The target is a Gcp-like domain-containing protein from Exiguobacterium.

Target sequence: MKQLMIDTATTRLSVALSEHGQIQAEATVMVSKNHAVTLMPMIEQLMNAVKWTPTELERIVVTTGPGSYTGIRIGVTTAKTLAYTLQLPLVGVSALHLMAAAPNTELPVVALIDARRGNAYIGHYQQNEAVTPDRHASVAAWLEANITGPFVVVGDVEPFRDVLASYDYTEAPAAHSYGRASDLVALGDVTDDVHAFEPEYLRLAEAEAKWLEGQNNG

Starting nanobody, numbered sequentially along the chain: EVQVVESGGGLVQPGGSLRLSCAASGFSLSFSNVNVGWYRQAPGNQHERVAVIAALNFANYPDSVKGRFTISRDNAKNTGYLQMNSLKSEDTAVYYCATVIFIDQYNSYTYWGQGTQVTVSS

Co-folded model of the target and the binder:
């Protein structure tokens, strides 16, 4: 299965192409100034590099957040546009899930996106499956309620070091401390956030057009 | 207010060509974020999607028109185009342009034109 994977949830812009679960091309811009003008050219460059045409794609995977509102919107609307045009399944993946996949560990992973005042968007995953649902919560309260053993933490660790200090945690190494679009290869198969892209209005437009023809001829 | 206006329809002989235009205005977003689709309906038939283009080289066609029809866009002019070559009598229909804007994860808007008649006959 030939797939396109997109992550725009942060200042990073990441795109990957896979076939039969193996990465064929990938690119990440660590600090993208404008995802809107960069994303489609990156997709085209990668597809040209592997000599794929757009009609050969069979699925699109995109991160849906939380994260940068503008960045996520650009990635999701681009992915929806391509899936609509090419009539492909679109799978949405949590940005927290993607971050949690980066350490590639058997331990539980806690992904944190700082939401200020001791709060975060919190992901809790083990072997690419949710242990508890994604949550916006106090980190102190969440850890007390949900952590019983060793874990790996990823994401915005610095604001929470004092809270984390009493727990048996390890920070992911720098090279594995952020998600790449290539990490979406496995996550697209284990998520159930699949969208069918035949928009409802197209079906209703057929019925409406027939009704209007009757009015115009009568 | 968003408006979509088709033009370029008319009468043409079999084997001939026409170029349809889809002029769009009133979008608050850049036209490059707009999907452009062409649909047709002949009397007694359902609507058929004959072309759609997202951006650059990302276009799709059904087998009935593949190789004969080409969709394109000029983002500076907020305009989509459908080049129709090797026209056949079965291509006779009213052709509609639709623009689709995906706003976010949950929301989209669709805007239809009024249609332009294409007649292919001897």
């Amino acid at each position: 299965m030939k797939q396109l994977m997109i992550d725009t949830a942060t200042t990073r812009l990441s795109v990957a192409l896979s076939e039969h679960g193996q990465i064929q091309a990938e690119a990440t811009v660590m600090v993208s100034k404008n995802h809107a003008v960069t994303l489609m050219p990156m997709i085209e460059q990668l597809m040209n590099a592997v000599k794929w045409t757009p009609t050969e794609l069979e699925r699109i995977v995109v991160t849906t957040g939380p994260g940068s509102y503008t960045g996520i919107r650009i990635g999701v609307t681009t992915a929806k546009t391509l899936a609509y045009t090419l009539q492909l399944p679109l799978v949405g993946v949590s940005a927290l899930h993607l971050m949690a996949a980066a350490p590639n560990t058997e331990l539980p992973v806690v992904a944190l996106i700082d939401a200020r005042r001791g709060n975060a968007y919190i992901g809790h995953y083990q072997q690419n499956e949710a242990v508890t649902p994604d949550r916006h919560a106090s980190v102190a309260a969440w850890l007390e309620a949900n952590i019983t053993g060793p874990f790996v933490v990823v994401g915005d660790v610095e604001p929470f070091r004092d809270v984390l200090a009493s727990y048996d945690y390890t920070e992911a190494p720098a090279a594995h401390s952020y998600g790449r679009a290539s990490d979406l290869v496995a996550l697209g198969d284990v998520t159930d956030d699949v969208h069918a892209f035949e928009p409802e209005y197209l079906r209703l437009a057929e019925a409406e057009a027939k009704w209007l023809e009757g009015q115009n001829n009568g | 207010e968003v408006q979509v206006v088709e033009s370029g329809g008319g009468l043409v002989q079999p084997g001939g060509s026409l170029r349809l235009s889809c002029a769009a205005s009133g979008f608050s977003l850049s036209f490059s974020n707009v999907n452009v689709g062409w649909y047709r309906q002949a009397p007694g038939n359902q609507h058929e999607r004959v072309a759609v283009i997202a951006a650059l080289n990302f276009a799709n066609y059904p087998d009935s028109v593949k190789g004969r029809f080409t969709i394109s866009r000029d983002n500076a002019k907020n305009t989509g185009y459908l080049q129709m070559n090797s026209l056949k009598s079965e291509d006779t229909a009213v052709y509609y342009c639709a623009t689709v804007i995906f706003i976010d994860q949950y929301n989209s808007y669709t805007y239809w034109g009024q249609g332009t008649q294409v007649t292919v006959s001897s």

All structures and binding outcomes here are predictions, with no experimental measurements behind them.

## D104Y in CDR3

The first edit puts tyrosine in place of the binder's Asp104, whose backbone hydrogen-bonds to target Lys80. With D104Y, the binder is predicted to bind the target far less readily, so the starting design remains the parent sequence. The variant cannot be placed reliably on the target, perhaps because the ring does not fit.

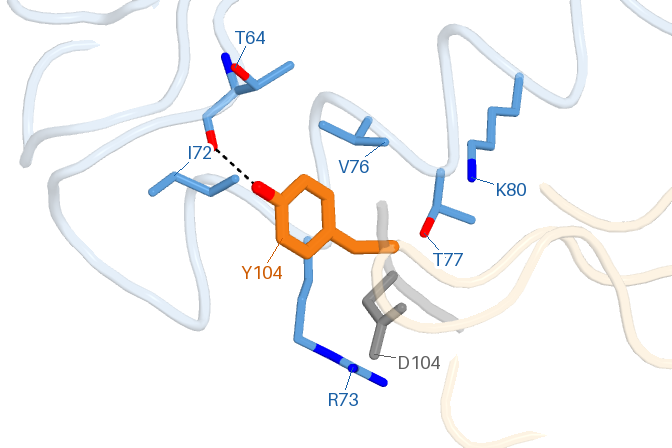
D104Y near target Arg73 and Lys80, with the old side chain gray, the new one orange and target residues blue. Here and below, any dashes link polar atoms that lie close in one sampled model; the discussion ignores those that don't recur across predictions.

## F102Q in CDR3

The binder's Phe102, here changed to glutamine, rests against target Thr77, Lys80, Thr81 and Tyr84. Next to the parent sequence, the F102Q variant is predicted to bind far worse and is dropped. No dependable binding position emerges. A flexible, polar side chain probably cannot replace a broad ring on this helix.

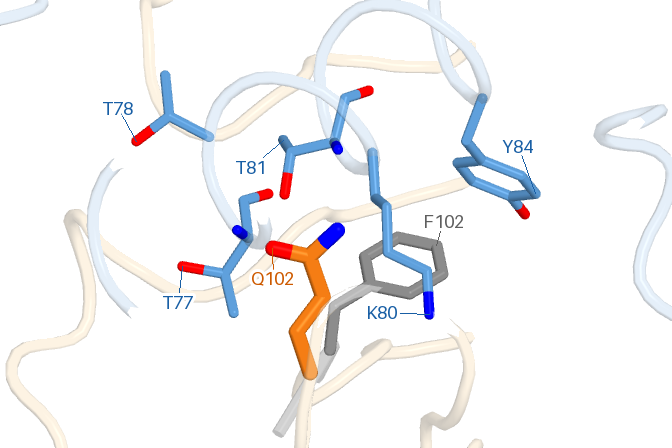
F102Q laid onto the parent's pose, with target Thr77, Lys80, Thr81 and Tyr84.

## V52W in CDR2

Tryptophan replaces the binder's Val52, which sits against target Tyr84 and Thr85. V52W makes predicted binding far weaker, and valine stays. The modelled complex is too uncertain to show contacts, but crowding is a plausible cause.

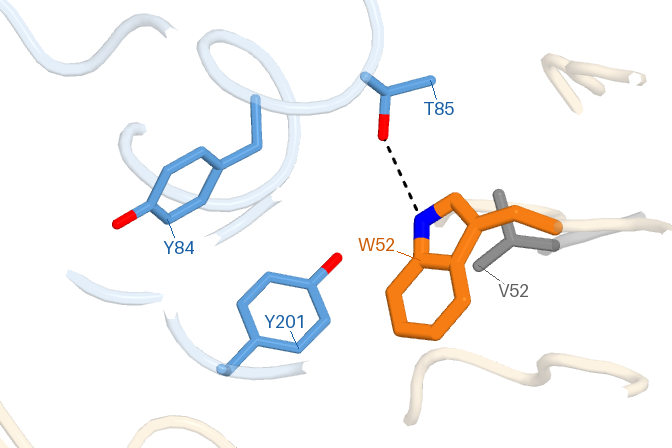
V52W beside target Tyr84 and Thr85.

## S108E in CDR3

The binder's Ser108, which has no consistent target contact, becomes glutamate. With S108E, the binder is expected to bind more readily, and this variant becomes the parent sequence.

Glu108 forms a salt bridge with target Lys80, the likely source of the gain: glutamate has both the reach and the charge that serine lacks. The binder also shifts, bringing its Phe102 against target Phe197 and adding a hydrogen bond from its Gln105 to the backbone of target Thr64.

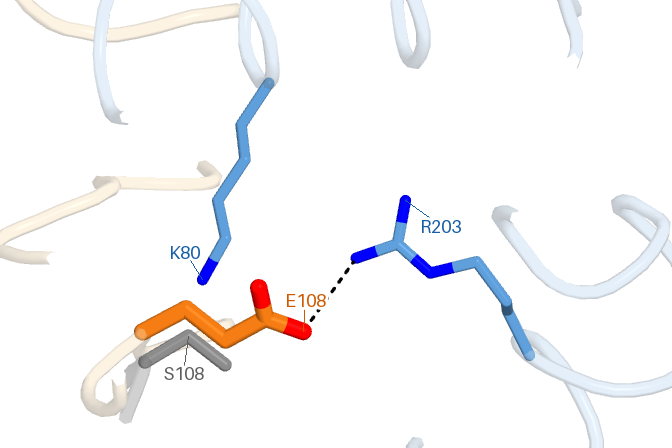
S108E with target Lys80 and Arg203.

## V52I in CDR2

Isoleucine adds one carbon to the binder's Val52, where it meets target Tyr84 and Thr85. Compared with the parent sequence, the V52I variant is predicted to bind worse and is set aside.

Ile52 touches the same pair, but contacts elsewhere rearrange. The binder's Asn35 gains hydrogen bonds, while its Arg49 and Asp104 lose theirs to target Tyr84 and Lys80, respectively. Even a little extra bulk seems to disturb the fit.

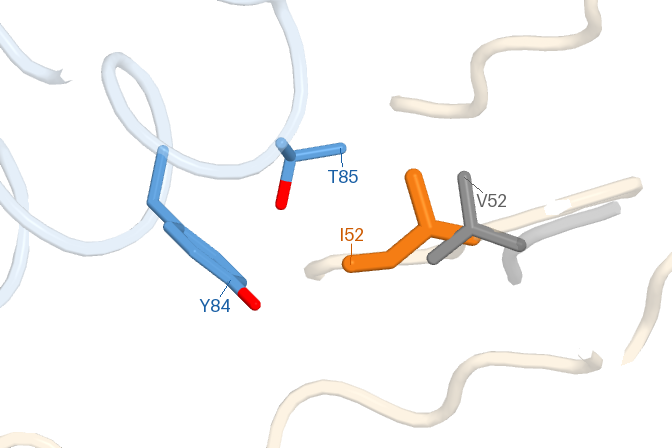
V52I beside target Tyr84 and Thr85.

## E108R in CDR3

Arginine reverses the charge of the binder's Glu108, the salt-bridge partner of target Lys80. E108R weakens predicted binding, so glutamate stays. The bridge disappears, the binder moves, and Arg108 only grazes target Tyr84 and Leu202. A positive charge is probably unwelcome so near a lysine.

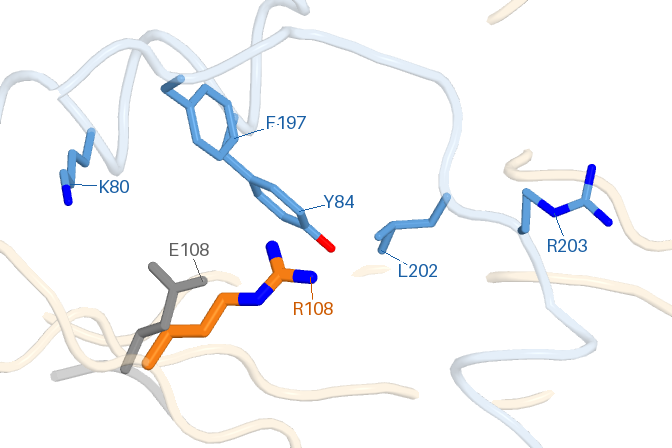
E108R among target Lys80, Tyr84, Leu202 and Arg203.

## L56A in CDR2

This edit trims the binder's Leu56, currently against target Met40 and Leu82, to alanine. With L56A, the binder is predicted to bind more readily, and the edit is carried forward.

Ala56 has no lasting contact in this model, and the binder's Ala54 loses touch with target Thr85. The contacts do not explain the gain, though a smaller side chain may let the loop settle more easily.

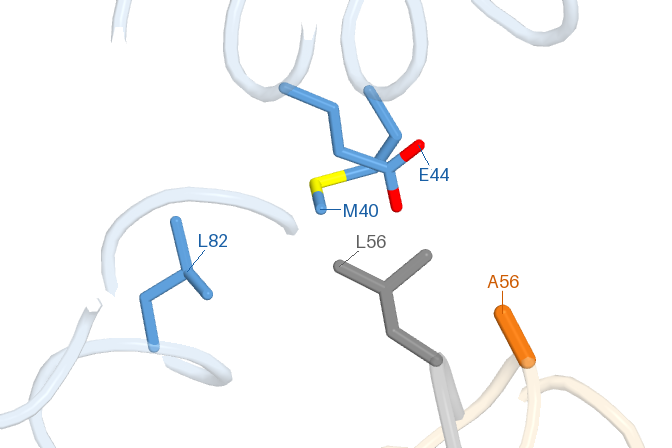
L56A with target Met40, Glu44 and Leu82.

## D104W in CDR3

Tryptophan replaces the binder's Asp104, which now leans on target Arg73 as well as hydrogen-bonding to Lys80. Next to the parent sequence, the D104W variant is expected to bind far worse and is discarded. As with tyrosine, no trustworthy placement results, suggesting that this spot needs a small side chain, a negative charge, or both.

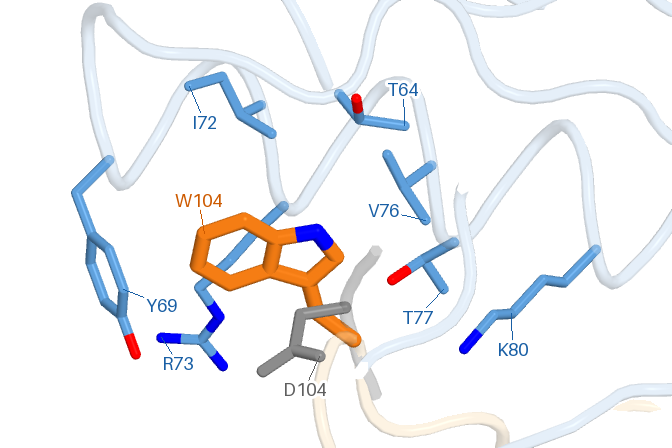
D104W near target Arg73, Val76, Thr77 and Lys80.

## N35A in CDR1

The binder's Asn35, which lies against target Tyr84, becomes alanine. N35A improves predicted binding and joins the parent sequence.

Ala35 keeps that contact while the binder resettles. Its Ala54 regains target Thr85, and its Phe58 trades target Thr85 and Leu86 for Met40 and Ile43. A methyl group may suit the tyrosine ring better than an amide, which is costly to shield from water.

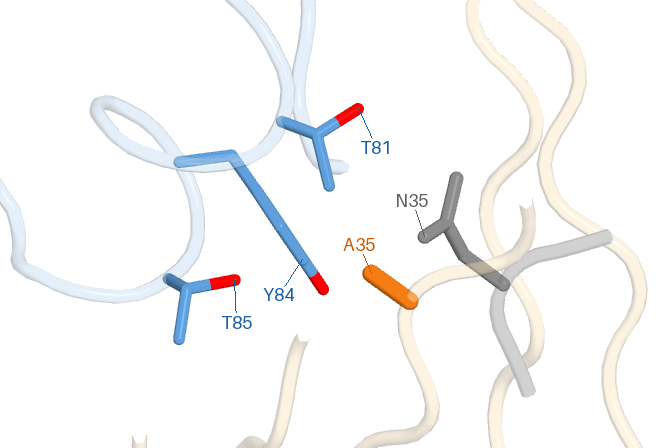
N35A with target Thr81, Tyr84 and Thr85.

## Q105D in CDR3

Aspartate replaces the binder's Gln105, which touches target Thr64 and Phe197 and hydrogen-bonds through its backbone to Lys80. With Q105D, the binder is predicted to bind less readily, so glutamine stays.

Asp105 keeps only the backbone bond, and the shifted binder loses its Glu108 salt bridge to target Lys80. Aspartate is probably too short to reach glutamine's partners.

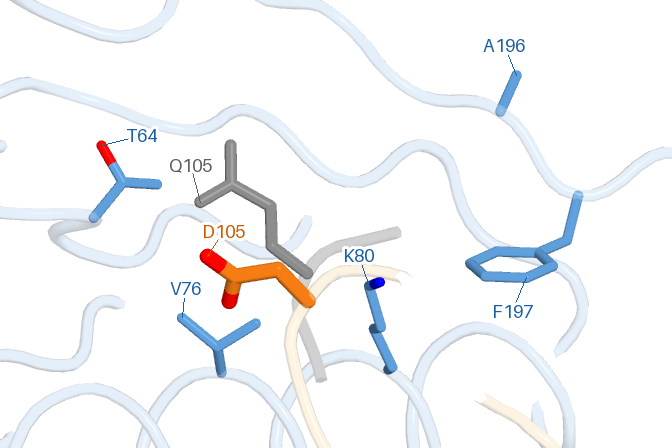
Q105D with target Thr64, Lys80 and Phe197.

## T110S in CDR3

Changing the binder's Thr110 to serine removes a methyl group from a residue touching target Leu204. The T110S variant is predicted to bind about as well as the parent sequence, which stays unchanged. Ser110 merely brushes target Ala207, so the leucine contact probably contributes little.

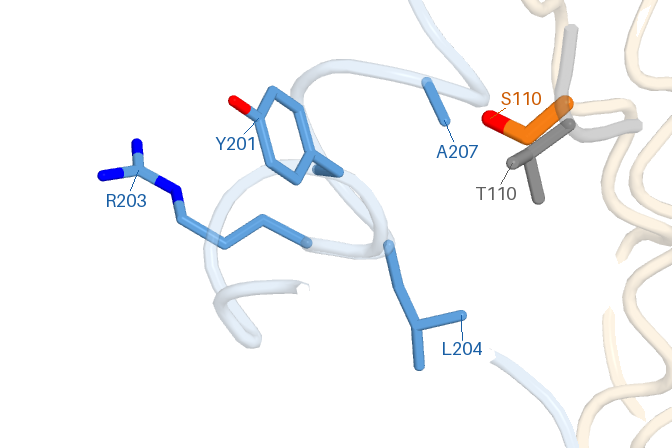
T110S near target Leu204 and Ala207.

## N60M in CDR2

The binder's Asn60, here swapped for methionine, touches target Leu86 and hydrogen-bonds to Gln87 and the Thr85 backbone. N60M makes predicted binding worse and is not kept. Met60 lies against target Leu86 and Gln87 but forms neither hydrogen bond, and nonpolar contact apparently cannot make up the loss.

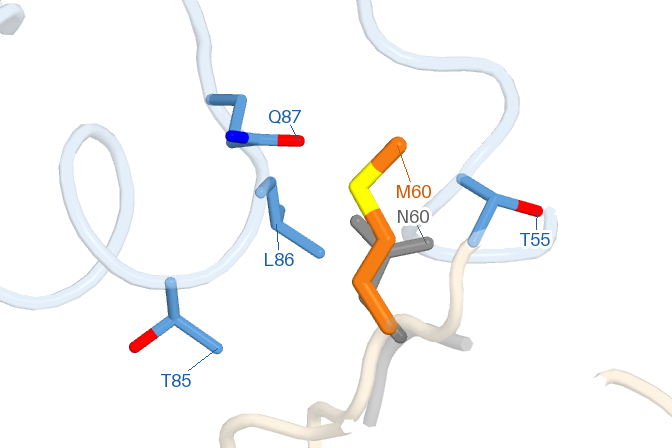
N60M with target Thr85, Leu86 and Gln87.

## Y109D in CDR3

The binder's Tyr109, which has no regular partner on the target, becomes aspartate. With Y109D, the binder is expected to bind more readily, giving a new parent sequence.

Asp109 has no regular partner either. However, the binder repositions, and its Ser32 gains hydrogen bonds to target Thr78 and Thr81. The benefit looks indirect, perhaps arising from a change in loop shape.

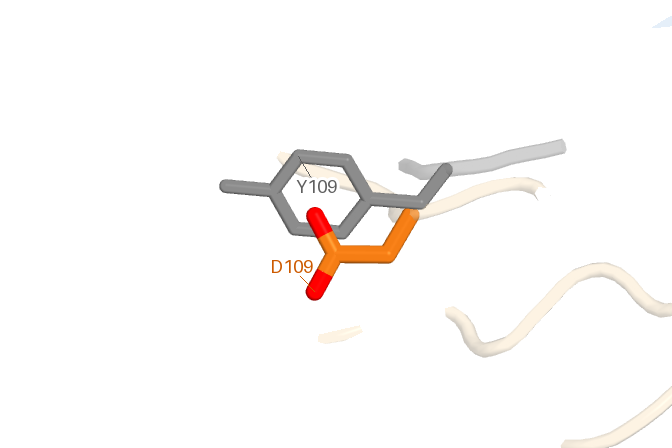
Y109D, with no target residue close enough to be drawn.

## T110Y in CDR3

Tyrosine replaces the binder's Thr110, which by now makes no consistent target contact. Against the parent sequence, the T110Y variant is predicted to bind worse and is dropped.

Tyr110 only skims target Tyr84. Some contacts appear elsewhere, but the binder's Ser32 loses its bonds to target Thr78 and Thr81, which may be the price of accommodating the ring.

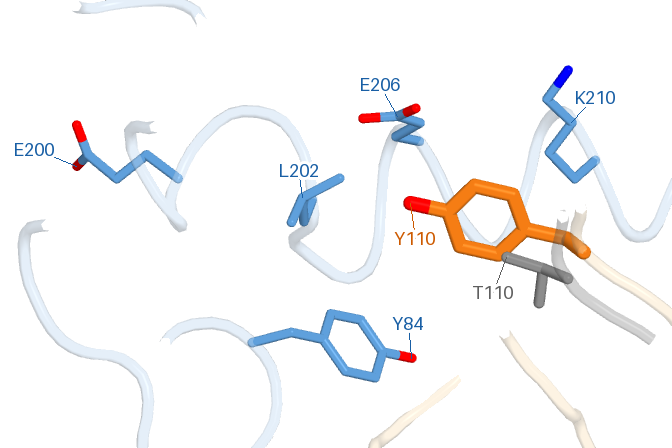
T110Y near target Tyr84, Glu200 and Leu202.

## Y106N in CDR3

The binder's Tyr106, in only glancing contact with target Lys80, becomes asparagine. Y106N weakens computed binding, so tyrosine stays. Asn106 meets that lysine just as lightly, but the binder shifts and its Ser32 bonds are lost. The tyrosine may help hold CDR3 in shape.

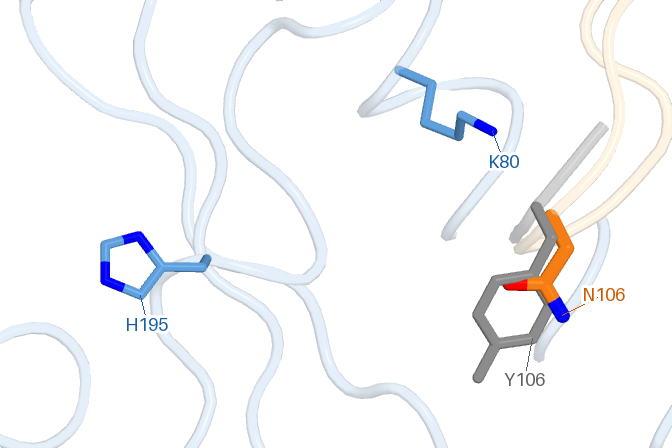
Y106N with target Lys80 and His195.

## E108I in CDR3

Isoleucine replaces the binder's Glu108, which now forms salt bridges with target Lys80 and Arg203. With E108I, the binder is predicted to bind less readily, and the parent sequence stands.

Ile108 makes only faint contact with target Glu200 and Leu204, and the binder shifts, losing CDR1 hydrogen bonds. Glutamate outranks serine, arginine and isoleucine here, which points to its negative charge.

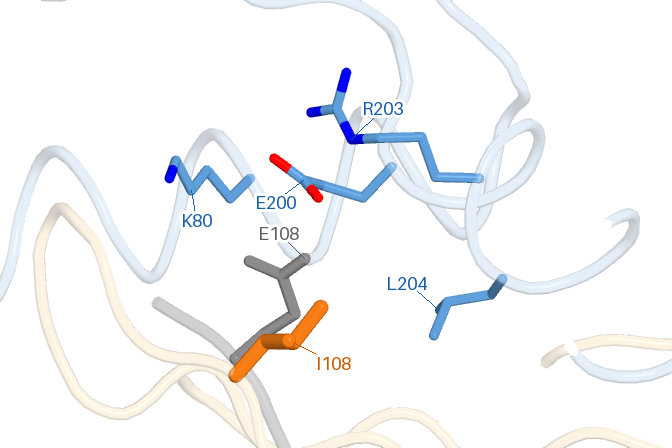
E108I among target Lys80, Glu200, Arg203 and Leu204.

## What this target wants

The best design combines N35A, L56A, S108E and Y109D. It is predicted to bind far better than the start, with a confidently modelled interface.

Final sequence: EVQVVESGGGLVQPGGSLRLSCAASGFSLSFSNVAVGWYRQAPGNQHERVAVIAAANFANYPDSVKGRFTISRDNAKNTGYLQMNSLKSEDTAVYYCATVIFIDQYNEDTYWGQGTQVTVSS

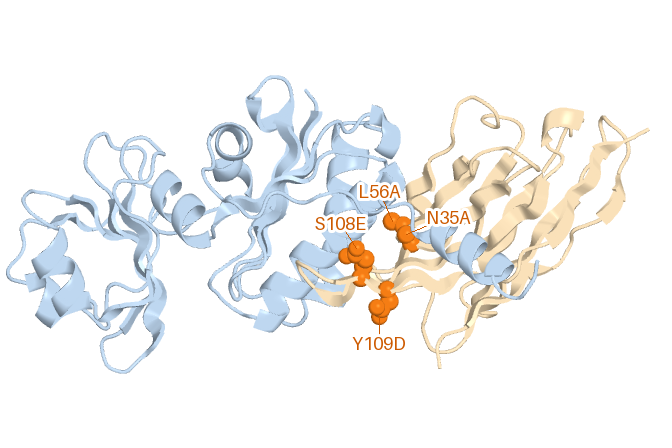
The final complex, with the target pale blue, the binder pale orange and side chains that differ from the start as orange spheres.

The predictions favor a binder that covers the target helix around Lys80, Thr81 and Tyr84 with an aromatic Phe102, and meets target Tyr84 with compact Ala35 and Val52. In CDR2, they prefer a small residue at 56, while the binder's Phe58, never varied here, covers the target's hydrophobic Met40, Ile43, Pro54 and Leu82.

Among the binder's polar residues, they favor Glu108 opposite target Lys80 and Arg203, Asp104 beside target Arg73, Gln105 reaching target Thr64 and Phe197, and Asn60 hydrogen-bonding at the helix end. The binder's Ser32, Asn33, Tyr39 and Arg49 add further hydrogen bonds.

The predictions argue against extra bulk at binder positions 52, 104 and 110, and against giving up the ring at 102, the amides at 60 and 105 or the negative charge at 108. They also favor Tyr106 and Asp109, which hardly meet the target but may influence how the rest of the binder sits.